Q: What surface does this 67-residue minibinder cover on its target, a YCII-related domain-containing protein from Alcanivoracaceae?

Target: MKYLCLVYIDEQRLAALPRQALDRLAADSAAYDSALQQRHCVLDARCLRSAQLATTVRPGHPDANVPLITDGPYADTSEQLSGYMLIEAGDLDQAIRIAAQIPAGALGCVEIRPLGP

Starting binder: SAAKAQRQQDFLLLLMGMTGEEAARIAEEAREELEAIDEEEDDEEADRRFYRVADRLAEAWERRHGQ

The two are predicted to dock like this:
């Protein structure tokens, strides 16, 4: 079964990390991604740029001709979407074990969404 | 600051393309320069210096892997 792990990070906490902690987070994240790829349970994974660079588009009603376009992320929250990992896992318990070890998740959370058919 | 959050996230993105061992080694090689950038209060100057370092690190990584 496929699960989408959505990694949310508090960007203020990221900015406040001392250099040594940031370097360790980067190395741990690269190492974990490599380990998961060797297990063949990662189908795709990407780190996103800051949510400050997001653009939100609302296409509008069928009887409206113009979409609404705003700068910034959809949600006005302290924790913002900062990466994703598409995984193959036997069940949700396995997906939780994989997600719990995502290093950047310690700066926020990881939301696990099963893929539709 | 907002600019620093962007630099920190772009640093993670840069190193995520490497192995964990190589990411650690490259971060250590650039540590002094990155620490100096962390102390820069002018965000425009810090951005200029950071992205120059980031480009250099990306080029060095590519060179070592047969680019």

A: It covers a helical face of the target, including Leu14, Arg19, Leu22 and Ala26, and the neighbouring strand and loop from Arg46 to Ser50. The binder's first helix makes most of the contacts, while its second lies beside target Arg19 and Asp23. All structures and binding effects here are computed, not measured.

Q: What does the binder mutation F11L do?

A: Its predicted effect is strongly negative. Phe11, in the first helix, rests against target Leu22, Asp23 and Ala26, whereas leucine reaches only Leu22. A broad aromatic ring probably fills this space better.

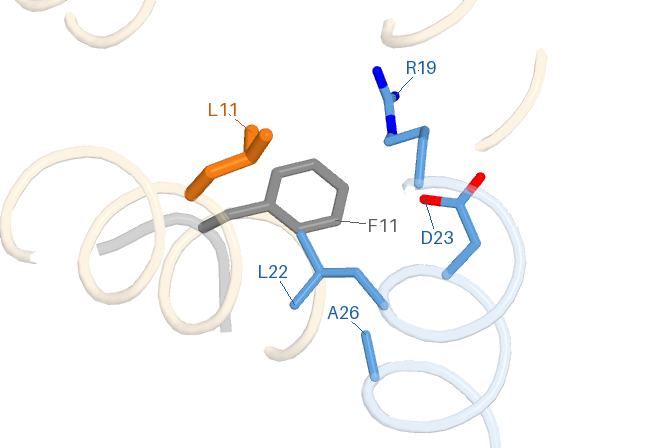
F11L near target Leu22, Asp23 and Ala26, with the old side chain gray, the new one orange and target residues blue. The close-ups each come from a single predicted structure, whose polar contacts are dashed; the text goes by what most predictions agree on, which may be fewer bonds.

Q: How does A5T+Q6I+Q9Y fare?

A: The predicted effect is negative. In the first helix, position 5 shifts from target Glu11 to Ala15, and position 6 from Ser50 to Gln52 and Leu53. Tyr9 spreads over more of the target but loses Gln9's hydrogen bond to the target's Leu48 backbone. No single mutation can be blamed.

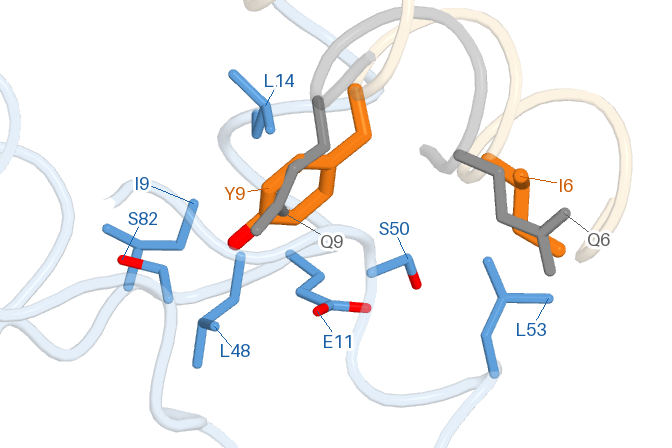
Q9Y and Q6I with target Glu11, Leu14, Leu48, Ser50 and Leu53.

Q: And A5V+Q8E+Q9K?

A: This mutant has a strongly negative predicted effect. Val5 keeps the contact with target Glu11, and Lys9 forms a salt bridge to that residue. However, Gln8's hydrogen bond to target Arg19 and Gln9's to Leu48 give way to bonds with the Ala15 backbone and Ser82. The new charges may cost more to shield from water than they repay.

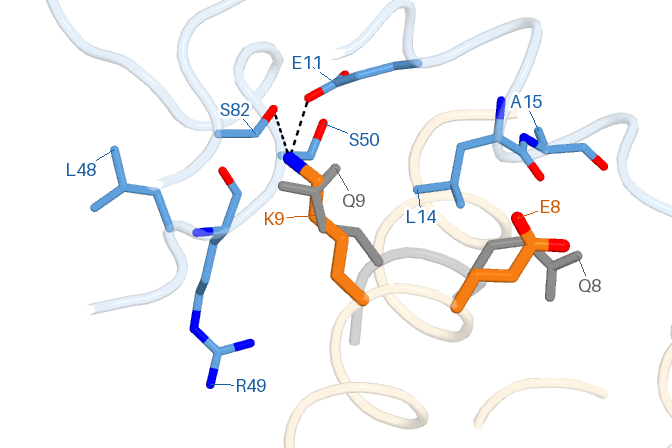
Q9K and Q8E with target Glu11, Leu14, Ala15 and Ser82.

Q: What about A5Y+T19M+A23F?

A: The predicted effect is strongly negative, and the binder cannot be placed reliably. Originally, Ala5 meets target Glu11, Thr19 in the binder's loop grazes Ala30 and Ser34, and Ala23 in its second helix meets target Ala27. All become bulkier, so crowding is plausible, though its source is unclear.

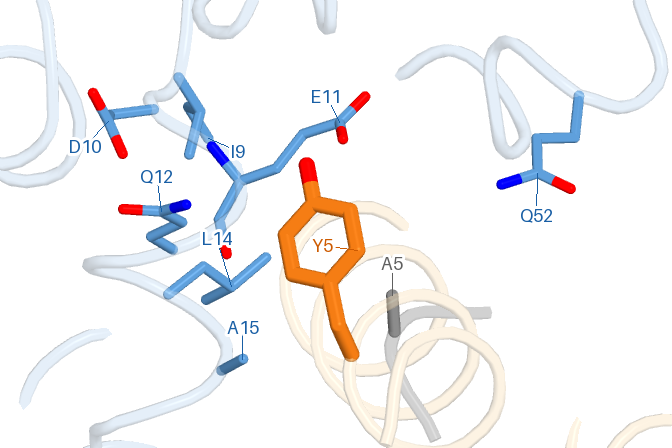
A5Y with target Glu11, Leu14, Ala15 and Gln52.

Q: What happens with L34Y?

A: The prediction is strongly negative. Leu34, in the second helix, lies against target Arg19, and with tyrosine no dependable binding position emerges. The longer, rigid ring may fit poorly beside the arginine or disturb the binder's own packing.

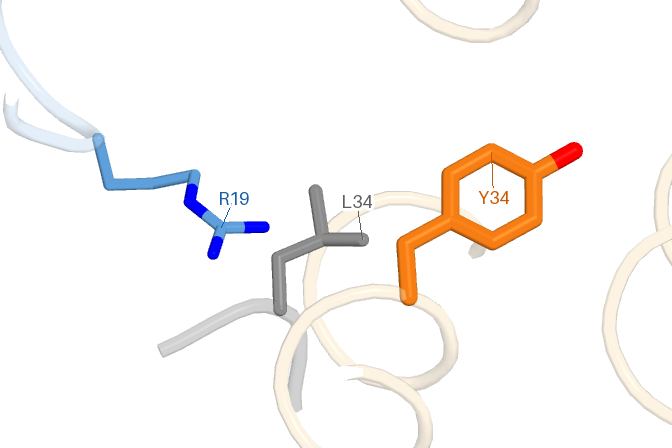
L34Y beside target Arg19.

Q: What is the effect of Q9H?

A: It is predicted to be negative. Like Gln9, histidine touches target Leu14 and Arg49 and hydrogen-bonds to the Leu48 backbone. It also adds a bond to Glu11 and packing against Ser50 and Ser82, so the contacts do not explain the decline.

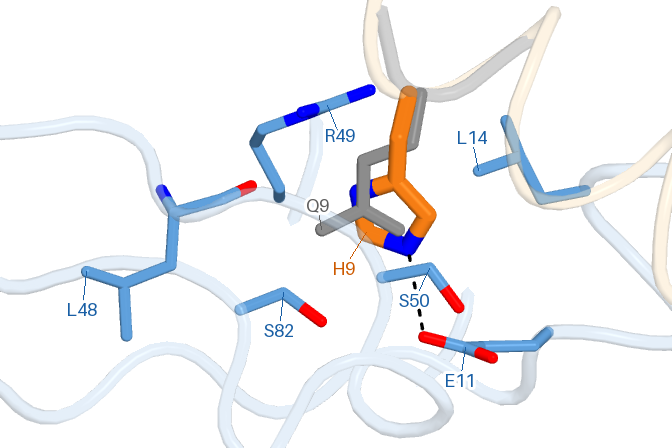
Q9H with target Glu11, Leu14, Leu48, Arg49, Ser50 and Ser82.

Q: How about Q6Y?

A: Here the predicted effect is negative. Gln6 sits against target Ser50, while tyrosine only skims Ser50 and Gln52. Binder Phe11 also loses touch with target Asp23. The ring seems to find no snug seat here.

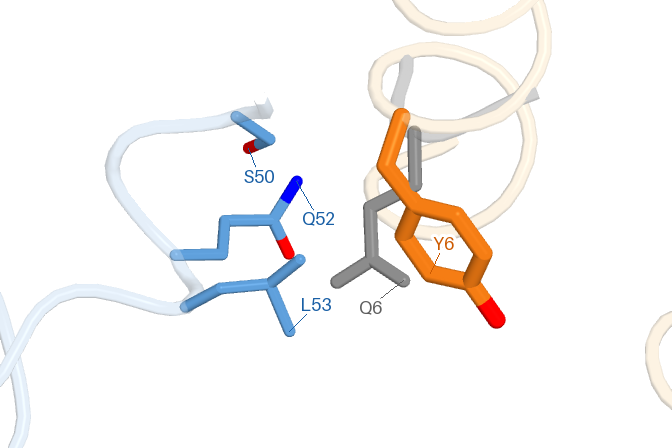
Q6Y with target Ser50, Gln52 and Leu53.

Q: What does M16Q do?

A: Its predicted effect is positive, and this mutant becomes the working design. Met16, in the loop after the first helix, leans on target Ser29. Glutamine instead lies against the target's strand at Arg46 and Cys47 and hydrogen-bonds to the Cys47 backbone. That exposed backbone probably suits an amide better than a greasy side chain. Elsewhere, Gln6 gains target Leu53, while Phe11 loses Asp23 and Leu12 loses Leu14.

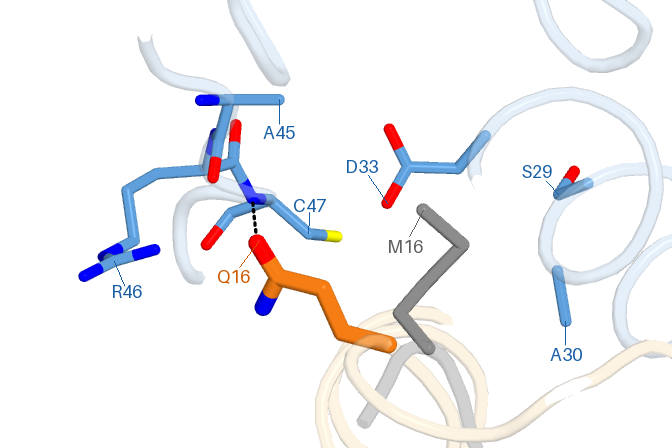
M16Q with target Ser29, Arg46 and Cys47.

Q: With Gln16 in place, what about D38Y?

A: The predicted effect is strongly negative. Asp38, in the second helix, forms a salt bridge with target Arg19. Tyrosine removes the charge and adds bulk, and the binder's placement becomes uncertain, suggesting that this pairing helps anchor the helix.

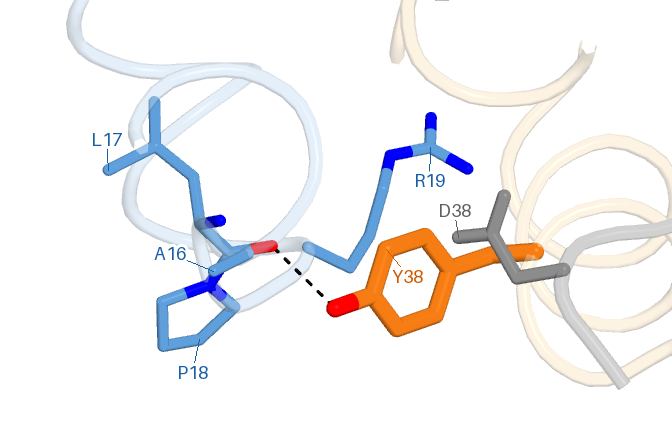
D38Y with target Leu17, Pro18 and Arg19.

Q: And Q6N+Q9M+D10N?

A: Together they have a strongly negative predicted effect. The shorter Asn6 keeps target Ser50 but loses Leu53, and Met9 trades the Leu48 hydrogen bond and Arg49 contact for Leu14. Neutral Asn10 cannot replace Asp10's salt bridge to target Arg49, and binder Gln16 loses its bond to Cys47. The missing charge is a plausible cause, but it is not tested alone.

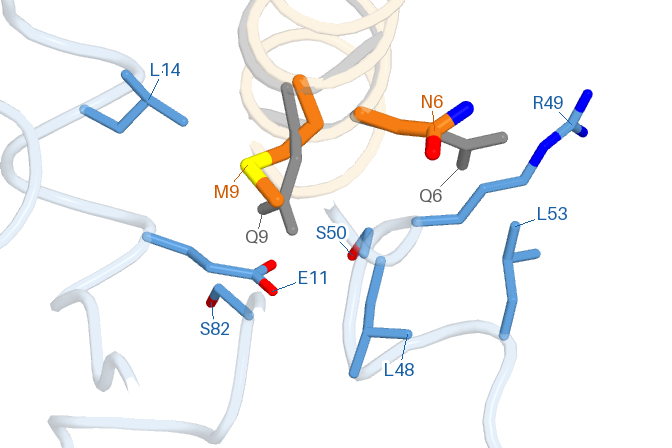
Q9M and Q6N with target Leu14, Leu48, Arg49, Ser50 and Leu53.

Q: How does Q6M+A23S+A24L turn out?

A: The predicted effect is negative. Met6 keeps target Ser50 and Leu53 and adds Gln52. In the second helix, Ser23 still meets target Ala27, and Leu24 presses against it where alanine hardly reached. These contacts offer no clear reason for the drop.

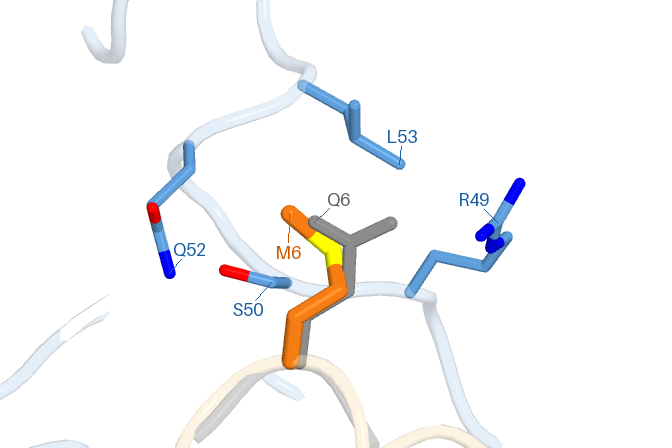
Q6M with target Ser50, Gln52 and Leu53.

Q: What about R31N?

A: It has a negative predicted effect. Arg31, in the second helix, has no lasting contact with the target, and asparagine merely brushes target Arg19 and Asp23. Binder Gln6 also shifts from Leu53 to Gln52. The cause may be indirect, since asparagine favors helices less than arginine does.

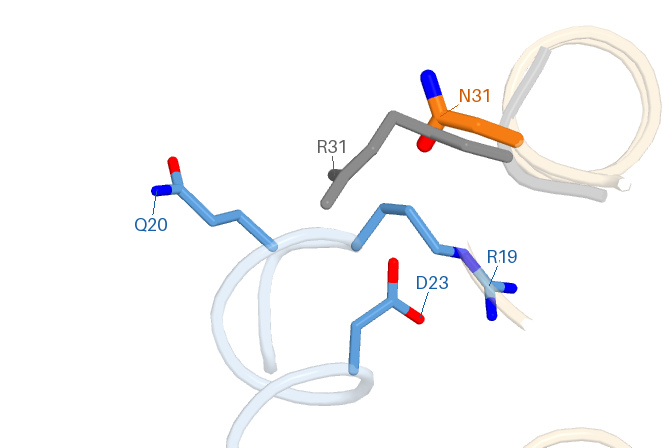
R31N with target Arg19, Gln20 and Asp23.

Q: What does Q9M do by itself?

A: Its predicted effect is neutral, so the working design keeps Gln9. Methionine gives up the hydrogen bond to target Leu48 and the Arg49 contact, but nestles against Leu14, Ser50 and Ser82, while binder Leu12 regains Leu14. Flexible nonpolar packing apparently offsets the lost bond. Q9M alone therefore cannot explain the decline with Q6N+Q9M+D10N.

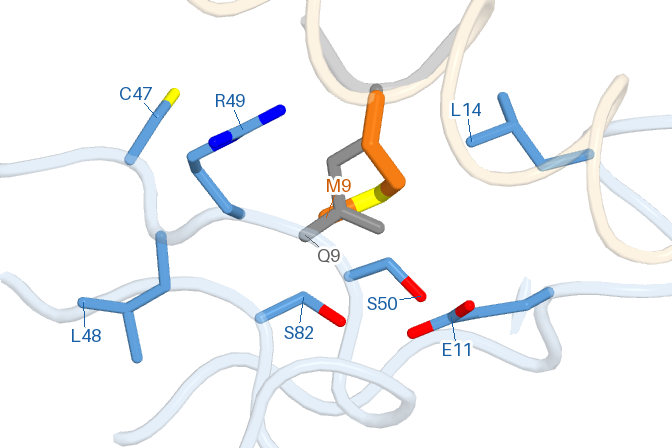
Q9M with target Leu14, Leu48, Arg49, Ser50 and Ser82.

Q: And D10N+F11D+A24L?

A: The predicted effect is strongly negative, with no trustworthy arrangement of the complex. Asn10 removes the charge that pairs with target Arg49, Asp11 puts a charge where phenylalanine covers Leu22 and Ala26, and Leu24 adds bulk near target Ala27. Each could contribute.

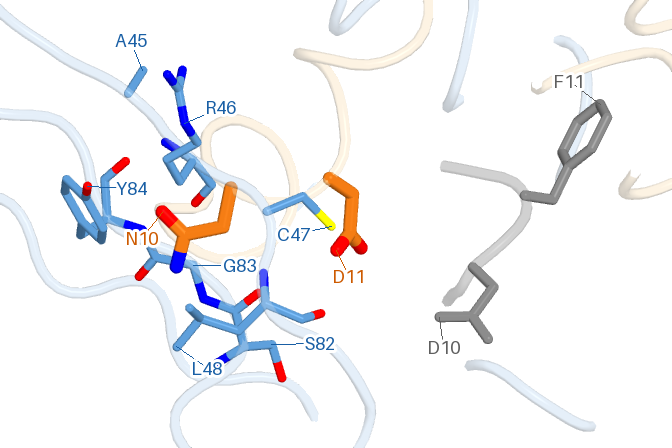
F11D and D10N, laid onto the working design's pose, with target Arg46, Cys47, Leu48 and Tyr84.

Q: How does A5G fare?

A: The prediction is essentially unchanged, and Ala5 stays. Alanine touches target Glu11, whereas glycine makes only glancing contact with Glu11, Leu14 and Ala15. Binder Gln6 also slips off Leu53. The alanine's methyl group seems to contribute little.

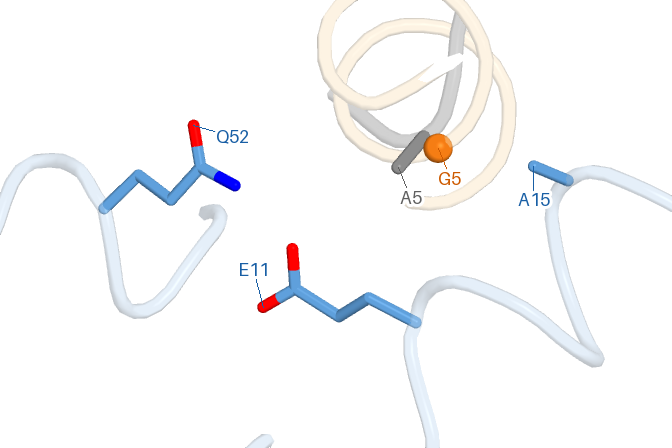
A5G with target Glu11, Ala15 and Gln52.

Q: What happens with T19V?

A: The predicted effect is strongly negative. The binder's Thr19 only grazes target Ala30 and Ser34, and valine still grazes Ser34, so the contacts explain little. Valine is similar in size but lacks the hydroxyl, which may help organize the loop leading into the second helix.

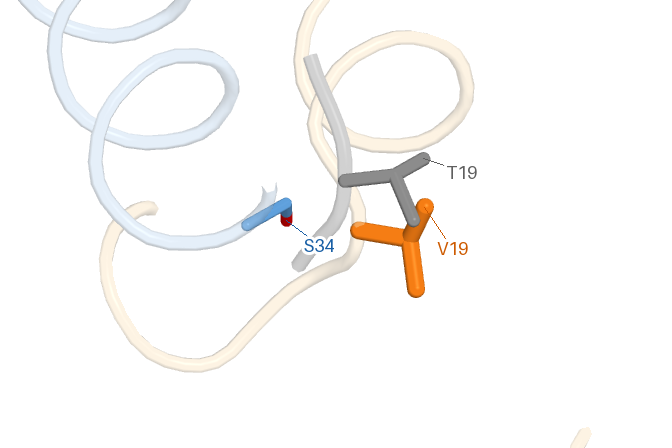
T19V beside target Ser34.

Q: What about Q8R+Q9M+Q16E?

A: The predicted effect is positive, and all three mutations enter the working design. Arg8 loses glutamine's hydrogen bond to target Arg19 and sits near that like charge, but it bonds to the backbone of Leu14, Ala15 and Leu17. This suits the end of a helix, where carbonyls lack partners. Met9 again packs against target Leu14, Ser50 and Ser82. Glu16 keeps the Cys47 backbone bond and adds a salt bridge to target Arg46. Binder Leu12 exchanges Leu22 and Leu25 for Leu14. Since Q9M is neutral alone, Arg8, Glu16 or the combination probably accounts for the gain.

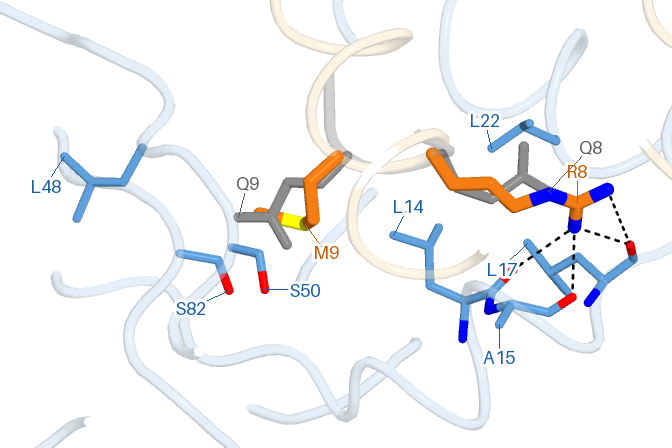
Q9M and Q8R with target Leu14, Ala15, Leu17, Leu22, Ser50 and Ser82.

Q: Which design is best overall?

A: That last mutant, which differs from the start by Q8R+Q9M+M16E. It is predicted to bind better than the starting design, and its interface is modelled with confidence.

Final binder: SAAKAQRRMDFLLLLEGMTGEEAARIAEEAREELEAIDEEEDDEEADRRFYRVADRLAEAWERRHGQ

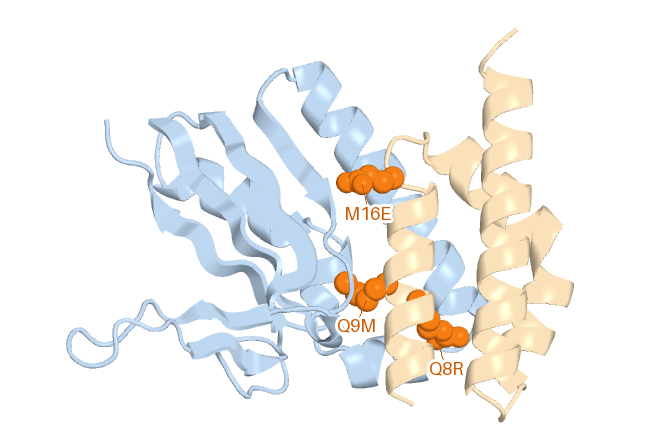
The final complex, with the target pale blue, the binder pale orange and side chains that differ from the start as orange spheres.

Q: What does this target want from a binder?

A: The predictions favor acidic side chains facing its arginines: binder Asp38 at Arg19, Asp10 at Arg49 and Glu16 at Arg46. Only Asp38's charge is removed in isolation. Position 16 does well with glutamine or glutamate, both able to bond to the target's Cys47 backbone.

They also favor aromatic Phe11 against target Leu22 and Leu34 against Arg19, with the untested Leu12 and Leu13 adding packing. Position 8 accommodates arginine bonding to the target's helix end, and position 9 accepts flexible glutamine or methionine. Binder Gln6, Thr19 and Arg31 are best kept, even though the last two scarcely meet the target.

The predictions disfavor shrinking Phe11, placing rings at binder positions 6, 9, 34 or 38, and enlarging several small interface residues at once. Extra contacts alone do not ensure better predicted binding.